Tuning a minibinder against a pyrin domain

The starting design is a 93-residue helical minibinder, modelled with its first and third helices against a pyrin domain-containing protein from Percomorphaceae fish.

Target: LGASSDSTCRIMLNRLGSEDLKTFQRFLSLRTDPISVSRLEAADRTRTVDLMVQKYHAEGAKEVTEEILRKMSYNQLAAALNKS

Starting design: DELPSEEYLEELEEFAENLKYYVKEDRKEAKKLGDDEVDRAFRRFMRAYRRFMRRYRRVVGGEEIPAKEIERLWRNVLEAGEGFLEAVLRKRQ

Predicted structure:
């Protein structure tokens, strides 16, 4: 159960460059059920997924990841369209 | 009406610490971009942040404040913070 959702989170975050990972973590810090900044500050993609699964469990981590990535993709797409 | 639970206060404290850290980073980002839209979003975020922090500090000082009031201020900070990040993403080169 958790392995499938965990693998999904890892796949999604593996697609992020370092700047996008930092942005993802920034959105992650803006939640009512936060992960402490001390844990996120130096976290790579693997550590970030581990922290999310520990805090939100597998299903919650997937939902949070999808929500954040949707917000990031929407705004980055809007920026690209404005430049064309 | 109802006062915050102990668990709620622990999450609130962690959130407040995250906010203090990220206000510094957000200020740097807004200054770096120098964009009017980003600056307006940052000011909105700072207004919500200051309102939240003033009430949060009273709670830490022992004042009994209804959970709904803290939650409203918390949600306002979340919304303004996300709005700032979205503005940054639209203007980042």
């Amino acid at each position: 159960l958790g392995a499938s959702s965990d693998s999904t989170c890892r796949i999604m975050l593996n697609r992020l460059g370092s700047e996008d990972l930092k942005t993802f973590q920034r959105f992650l810090s803006l939640r009512t059920d936060p992960i402490s900044v001390s844990r996120l500050e130096a976290a790579d993609r693997t550590r970030t997924v581990d922290l999310m699964v520990q805090k939100y469990h597998a299903e919650g981590a997937k939902e949070v990841t999808e929500e954040i990535l949707r917000k990031m993709s929407y705004n980055q797409l809007a920026a690209a369209l404005n430049k064309s | 009406d109802e006062l915050p639970s102990e668990e709620y206060l622990e999450e609130l404290e962690e959130f407040a610490e995250n906010l203090k850290y990220y206000v510094k980073e957000d200020r740097k980002e807004a200054k770096k971009l120098g964009d009017d839209e980003v600056d307006r979003a940052f000011r909105r975020f700072m207004r919500a942040y200051r309102r939240f922090m003033r009430r949060y500090r009273r709670v830490v000082g022992g004042e009994e404040i209804p959970a709904k009031e803290i939650e409203r201020l918390w949600r306002n900070v979340l919304e303004a913070g996300e709005g700032f990040l979205e503005a940054v993403l639209r203007k980042r080169q």

The first helix lies along the target's Arg26, Leu30 and Val37, while the third runs across its Leu30, Phe27, Thr23 and Asn75. Every structure and outcome here is a model's prediction, untested by experiment. Substitutions always refer to the binder, and each candidate is built on the running best and compared with it.

Tyr22 touches the target's Arg26, Ser29 and Val37, and Glu82 meets its Phe27 and forms a salt bridge with its Lys71. Do Y22M and E82H diminish predicted binding? No, they enhance it, and both carry forward. Met22 and His82 each reach the target's Leu30, and His82 hydrogen bonds to Lys71. Covering that leucine more fully may explain the gain.

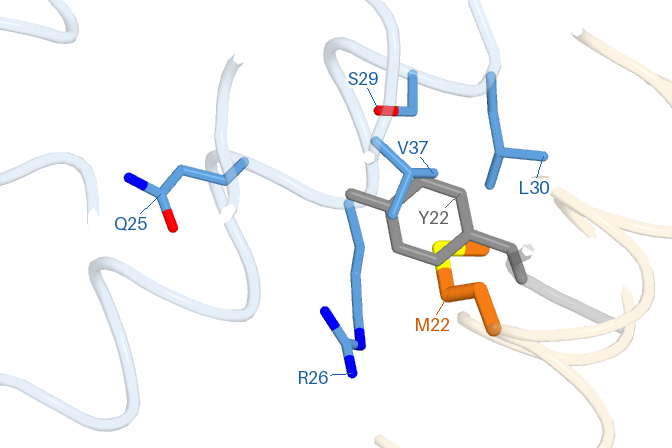
Y22M beside the target's Arg26, Ser29, Leu30 and Val37, with the old side chain gray, the new one orange and target residues blue. Dashes in these pictures mark polar contacts in a single prediction; the text counts only contacts that most of the models share.

Phe15 now rests on the target's Pro34 and Ser36, and Asn18 on its Val37. Are F15H and N18E a predicted gain, loss or wash? A gain, and both stay. His15 hydrogen bonds to the backbone of the target's Ser29, and Glu18 to its Val37 backbone and Ser38. This patch seems to welcome polar partners, though neither substitution earns the credit alone.

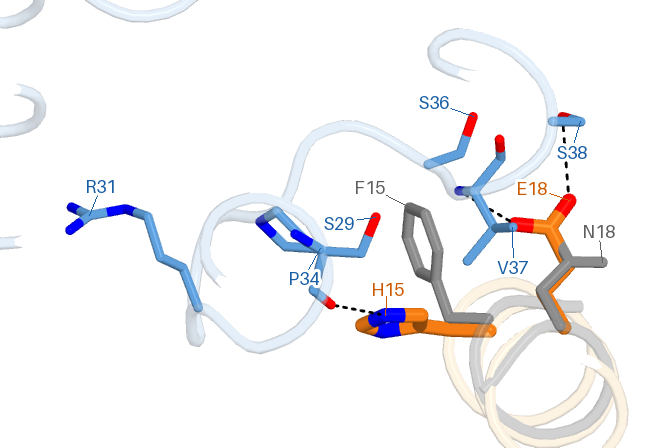
N18E and F15H near the target's Ser29, Pro34, Val37 and Ser38.

Leu19 contacts the target's Ser29 and Leu30, and Leu85 its Arg26, Phe27 and Leu30. How do L19M and L85R change predicted binding? They erode it badly, leaving no reliable pose. Arg85 would push a charge into a greasy patch beside the target's own arginine, making it the likelier culprit.

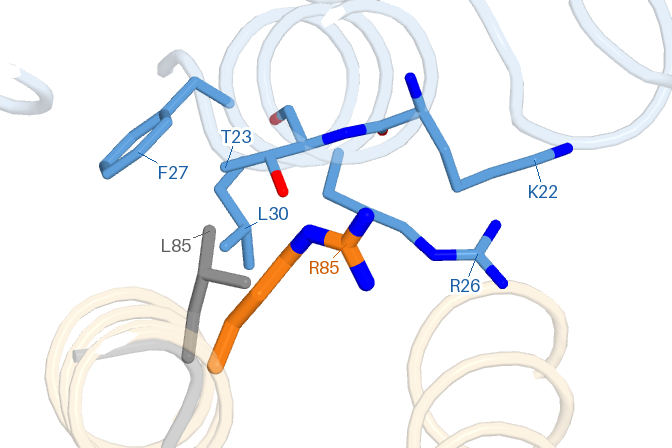
L85R overlaid on the earlier pose, with the target's Arg26, Phe27 and Leu30.

Glu18 bonds to the target's Val37 and Ser38, and Asp26 forms a salt bridge with its Arg26. Is modelled binding diminished by E18R and D26V? Yes, sharply, and the model cannot place the binder with confidence. Reversing one charge and removing the salt bridge could each contribute.

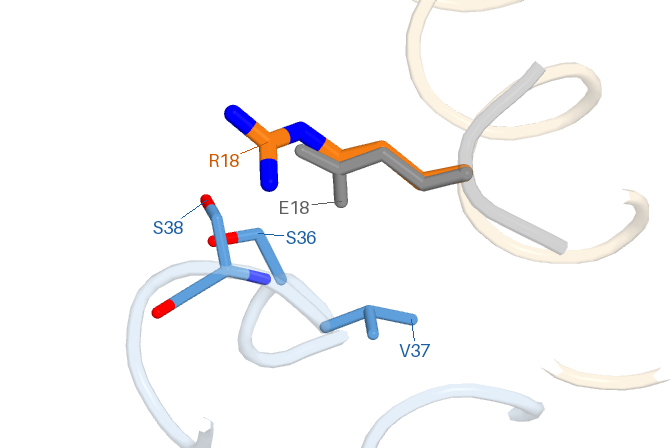
E18R overlaid on the earlier pose, with the target's Ser36, Val37 and Ser38.

His15 engages the target's Ser29 and Pro34, and His82 its Phe27 and Leu30. What is the forecast for H15L and H82M: gain, loss or wash? A large loss, with no dependable pose. Neither new side chain can stand in for histidine's hydrogen bonding, which may matter at position 15.

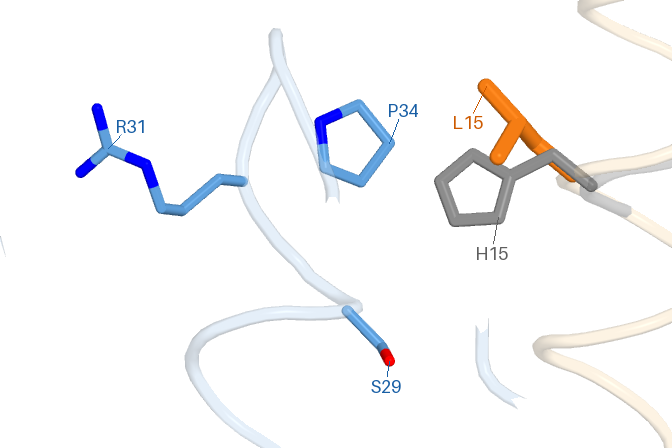
H15L overlaid on the earlier pose, with the target's Ser29 and Pro34.

Asp26 pairs with the target's Arg26, and Glu86 leans on its Asn75. What do D26S and E86Y do to computed binding? They weaken it greatly, and the pose becomes uncertain. Serine cannot form the salt bridge, and two negative charges disappear opposite a positively charged face.

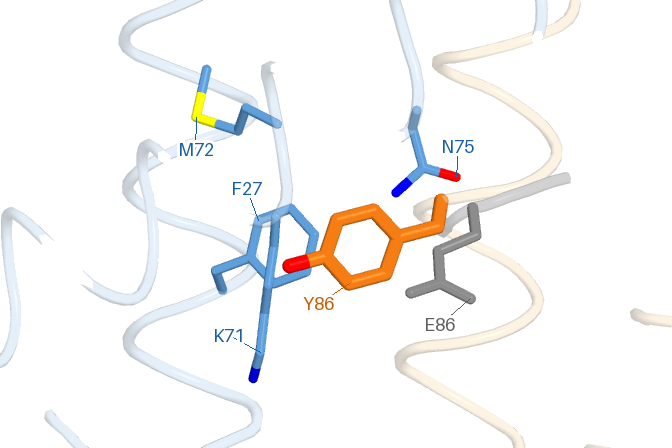
E86Y overlaid on the earlier pose, with the target's Lys71, Met72 and Asn75.

Met22 lies against the target's Arg26 and Leu30, next to Asp26 and its salt bridge. Do M22L and D26Y diminish predicted binding? Yes, severely, with no convincing complex. Valine, serine and tyrosine at 26 have all fared poorly, suggesting that the charge matters, although each came with another substitution.

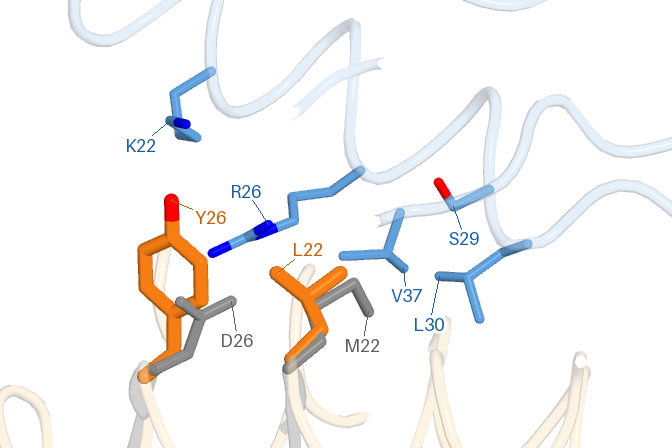
M22L and D26Y overlaid on the earlier pose, with the target's Arg26 and Leu30.

Leu9 has no steady target contact, while His15 meets the target's Ser29 and Pro34. Are L9R and H15F a modelled gain, loss or wash? A heavy loss, without a trustworthy pose. Phenylalanine gives up the hydrogen bond, but earlier designs docked with it, so Arg9 may also be disturbing the binder's fold.

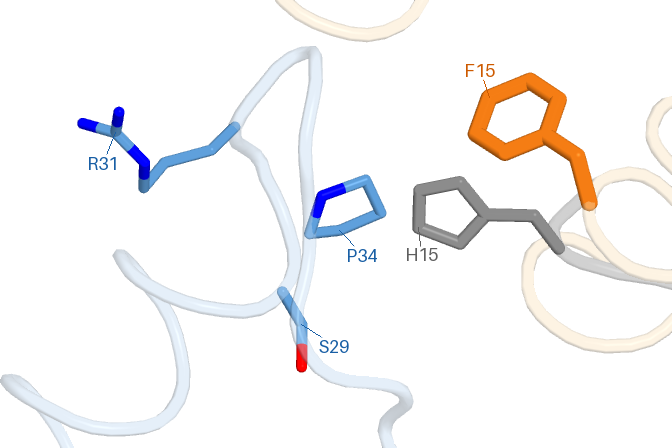
H15F overlaid on the earlier pose, with the target's Ser29 and Pro34.

Glu18 bonds to the target's Val37 and Ser38, and Leu19 touches its Ser29 and Leu30. How do E18A and L19V affect predicted binding? They leave it about as is, and the running best stands. Ala18 still touches Val37, and Val19 still touches Leu30. Glu18's hydrogen bonds appear dispensable, at least in this pairing.

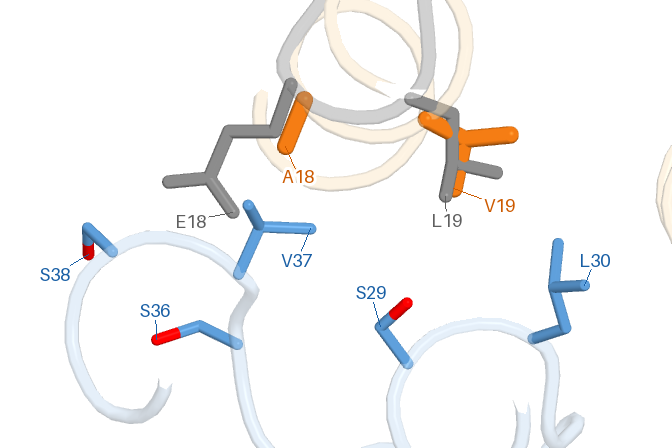
E18A and L19V beside the target's Ser29, Leu30, Val37 and Ser38.

Leu89 sits against the target's Thr23, Phe27 and Asn75. Does L89H, together with E18S at the Val37 and Ser38 contact, diminish computed binding? Yes, greatly. Ser18 still touches Val37. His89 hydrogen bonds to the backbone of the target's Met72 but leaves Phe27, and the binder's Arg90 and Arg92 lose hydrogen bonds. Since alanine was tolerated at 18, the polar ring at 89 is the likelier cause.

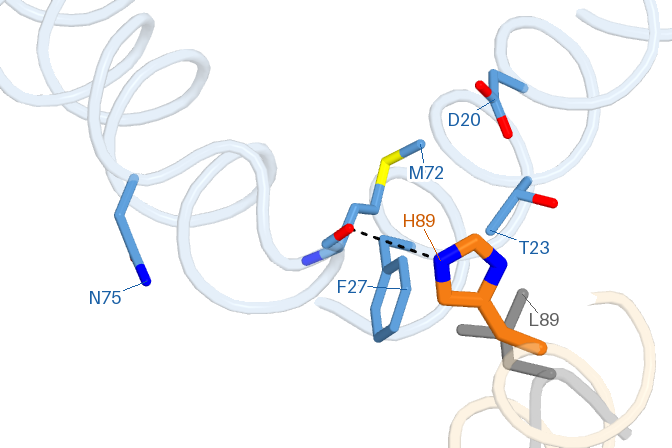
L89H among the target's Thr23, Phe27, Met72 and Asn75.

Starting from those same Glu18 and Leu89 contacts, are E18V and L89I a predicted gain, loss or wash? A large loss. Ile89 keeps leucine's partners and adds the target's Met72 and Gln76, but Val18 shifts to its Ser36 and the binder's Leu19 loses touch. Both new side chains branch near the backbone, which may sit awkwardly in these helices.

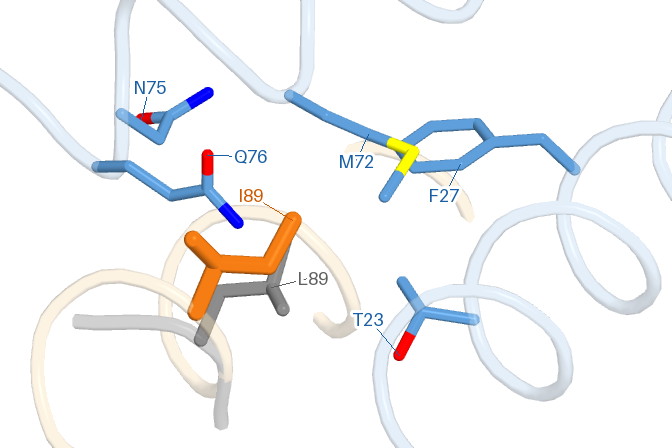
L89I among the target's Thr23, Phe27, Met72, Asn75 and Gln76.

Leu78 rests on the target's Leu30 and Thr32. How does L78F, with E18Q at the Val37 and Ser38 contact, change modelled binding? It erodes it severely, and no credible pose emerges. Glutamine is a mild change, so the bulkier phenylalanine may be crowding the interface.

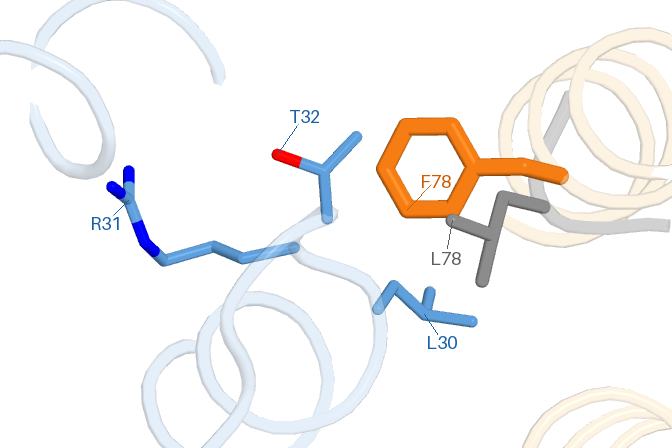
L78F overlaid on the earlier pose, with the target's Leu30, Arg31 and Thr32.

Glu11 makes no steady contact, and Leu89 touches the target's Thr23, Phe27 and Asn75. Is predicted binding diminished by E11D and L89M? No, it is enhanced, and this becomes the running best. Met89 keeps those partners and adds the target's Met72, although the binder's Arg90 loses its hydrogen bond to Asn75. Asp11 stays clear of the target, so methionine's flexible, unbranched fit is the more plausible explanation.

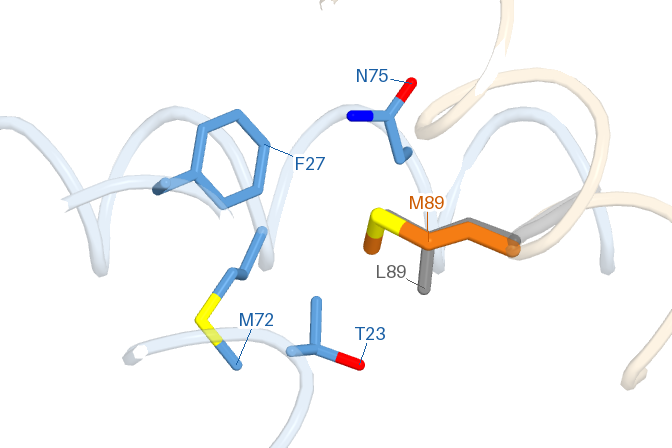
L89M among the target's Thr23, Phe27, Met72 and Asn75.

Neither Glu6 nor Trp74 holds a steady target contact in the running best. Are E6Q and W74R a computed gain, loss or wash? A loss. Gln6 stays out of contact and Arg74 hydrogen bonds to the backbone of the target's Thr32, but His15 and Glu18 lose their bonds to its Ser29 and Ser38. The new contact may shift the first helix.

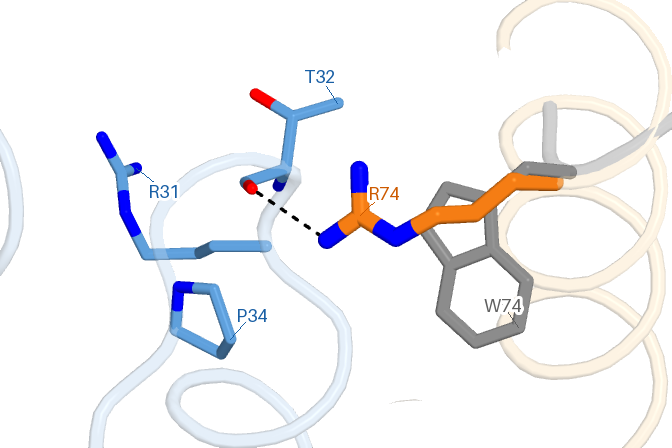
W74R near the target's Arg31, Thr32 and Pro34.

Asp36, in the binder's second helix, is also off the interface. What does D36P with W74R do to predicted binding? It erodes it. Pro36 touches nothing on the target, Arg74 again bonds to Thr32, and the same first-helix bonds vanish. Proline may strain its helix, but the repeated pattern points toward Arg74.

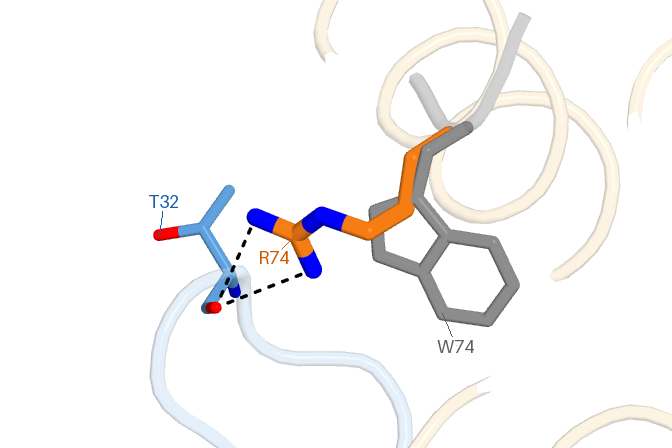
W74R beside the target's Thr32.

Tyr56 and Lys91 have no lasting contact with the target. Do Y56V and K91A diminish modelled binding? No, it is essentially unchanged, and the running best stays. Neither replacement reaches the target, which probably explains the indifference.

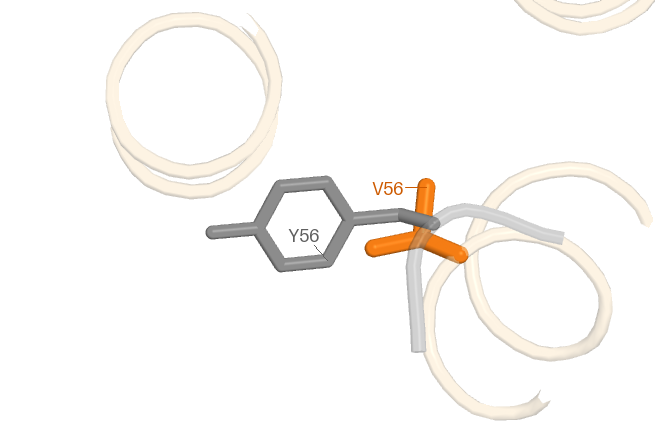
Y56V, with no target residue close enough to draw.

Tyr8, like Trp74, lacks a steady target contact. Are Y8E and W74R a predicted gain, loss or wash? A loss. Glu8 stays away, while Arg74 bonds to the target's Thr32 and the same His15 and Glu18 bonds disappear. Such consistency across different partners implicates W74R, though it never appears alone.

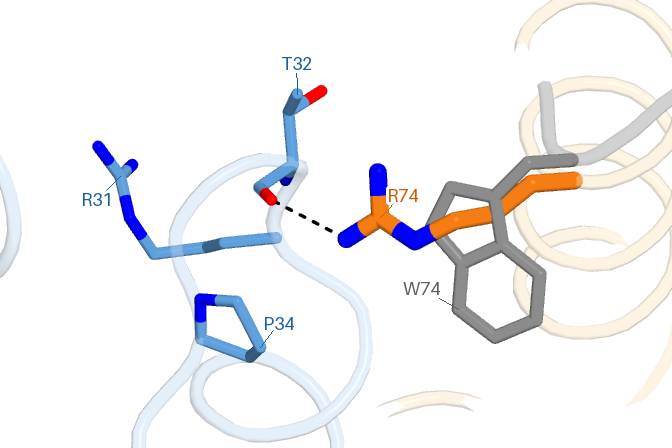
W74R with the target's Arg31, Thr32 and Pro34.

The best design overall combines E11D, F15H, N18E, Y22M, E82H and L89M. Its modelled interface is confident, and it is predicted to bind far better than the start.

Final design: DELPSEEYLEDLEEHAEELKYMVKEDRKEAKKLGDDEVDRAFRRFMRAYRRFMRRYRRVVGGEEIPAKEIERLWRNVLEAGHGFLEAVMRKRQ

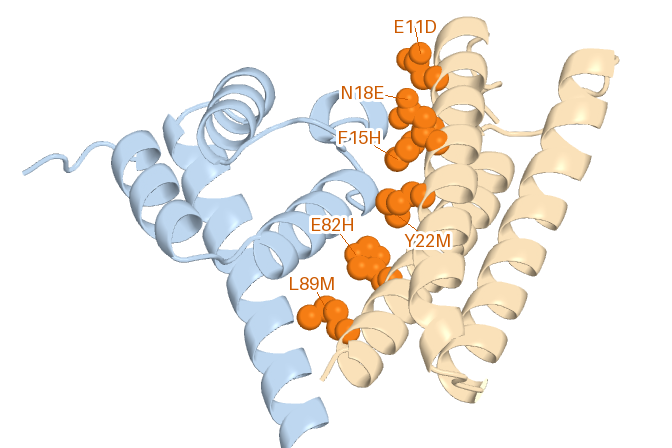
The final complex, with the target pale blue, the binder pale orange and side chains that differ from the start as orange spheres.

For this target, the predictions favor mostly nonpolar cover over its Phe27 and Leu30, supplied by the binder's Leu19, Met22, Leu78, His82 and Leu85. At binder position 89, they prefer flexible methionine, reaching the target's Thr23, Phe27, Met72 and Asn75. Around that core, they favor Asp26 opposite the target's Arg26 and His15 bonding to its Ser29 backbone, while Arg92 keeps a salt bridge to its Glu19. Glu18 suits the target's Val37 and Ser38, though alanine can serve there.

With the caution that substitutions came in pairs, the predictions argue against removing the charge at binder position 26, nonpolar side chains at 15, arginine at 74 or 85, a bulky ring at 78, and histidine or isoleucine at 89.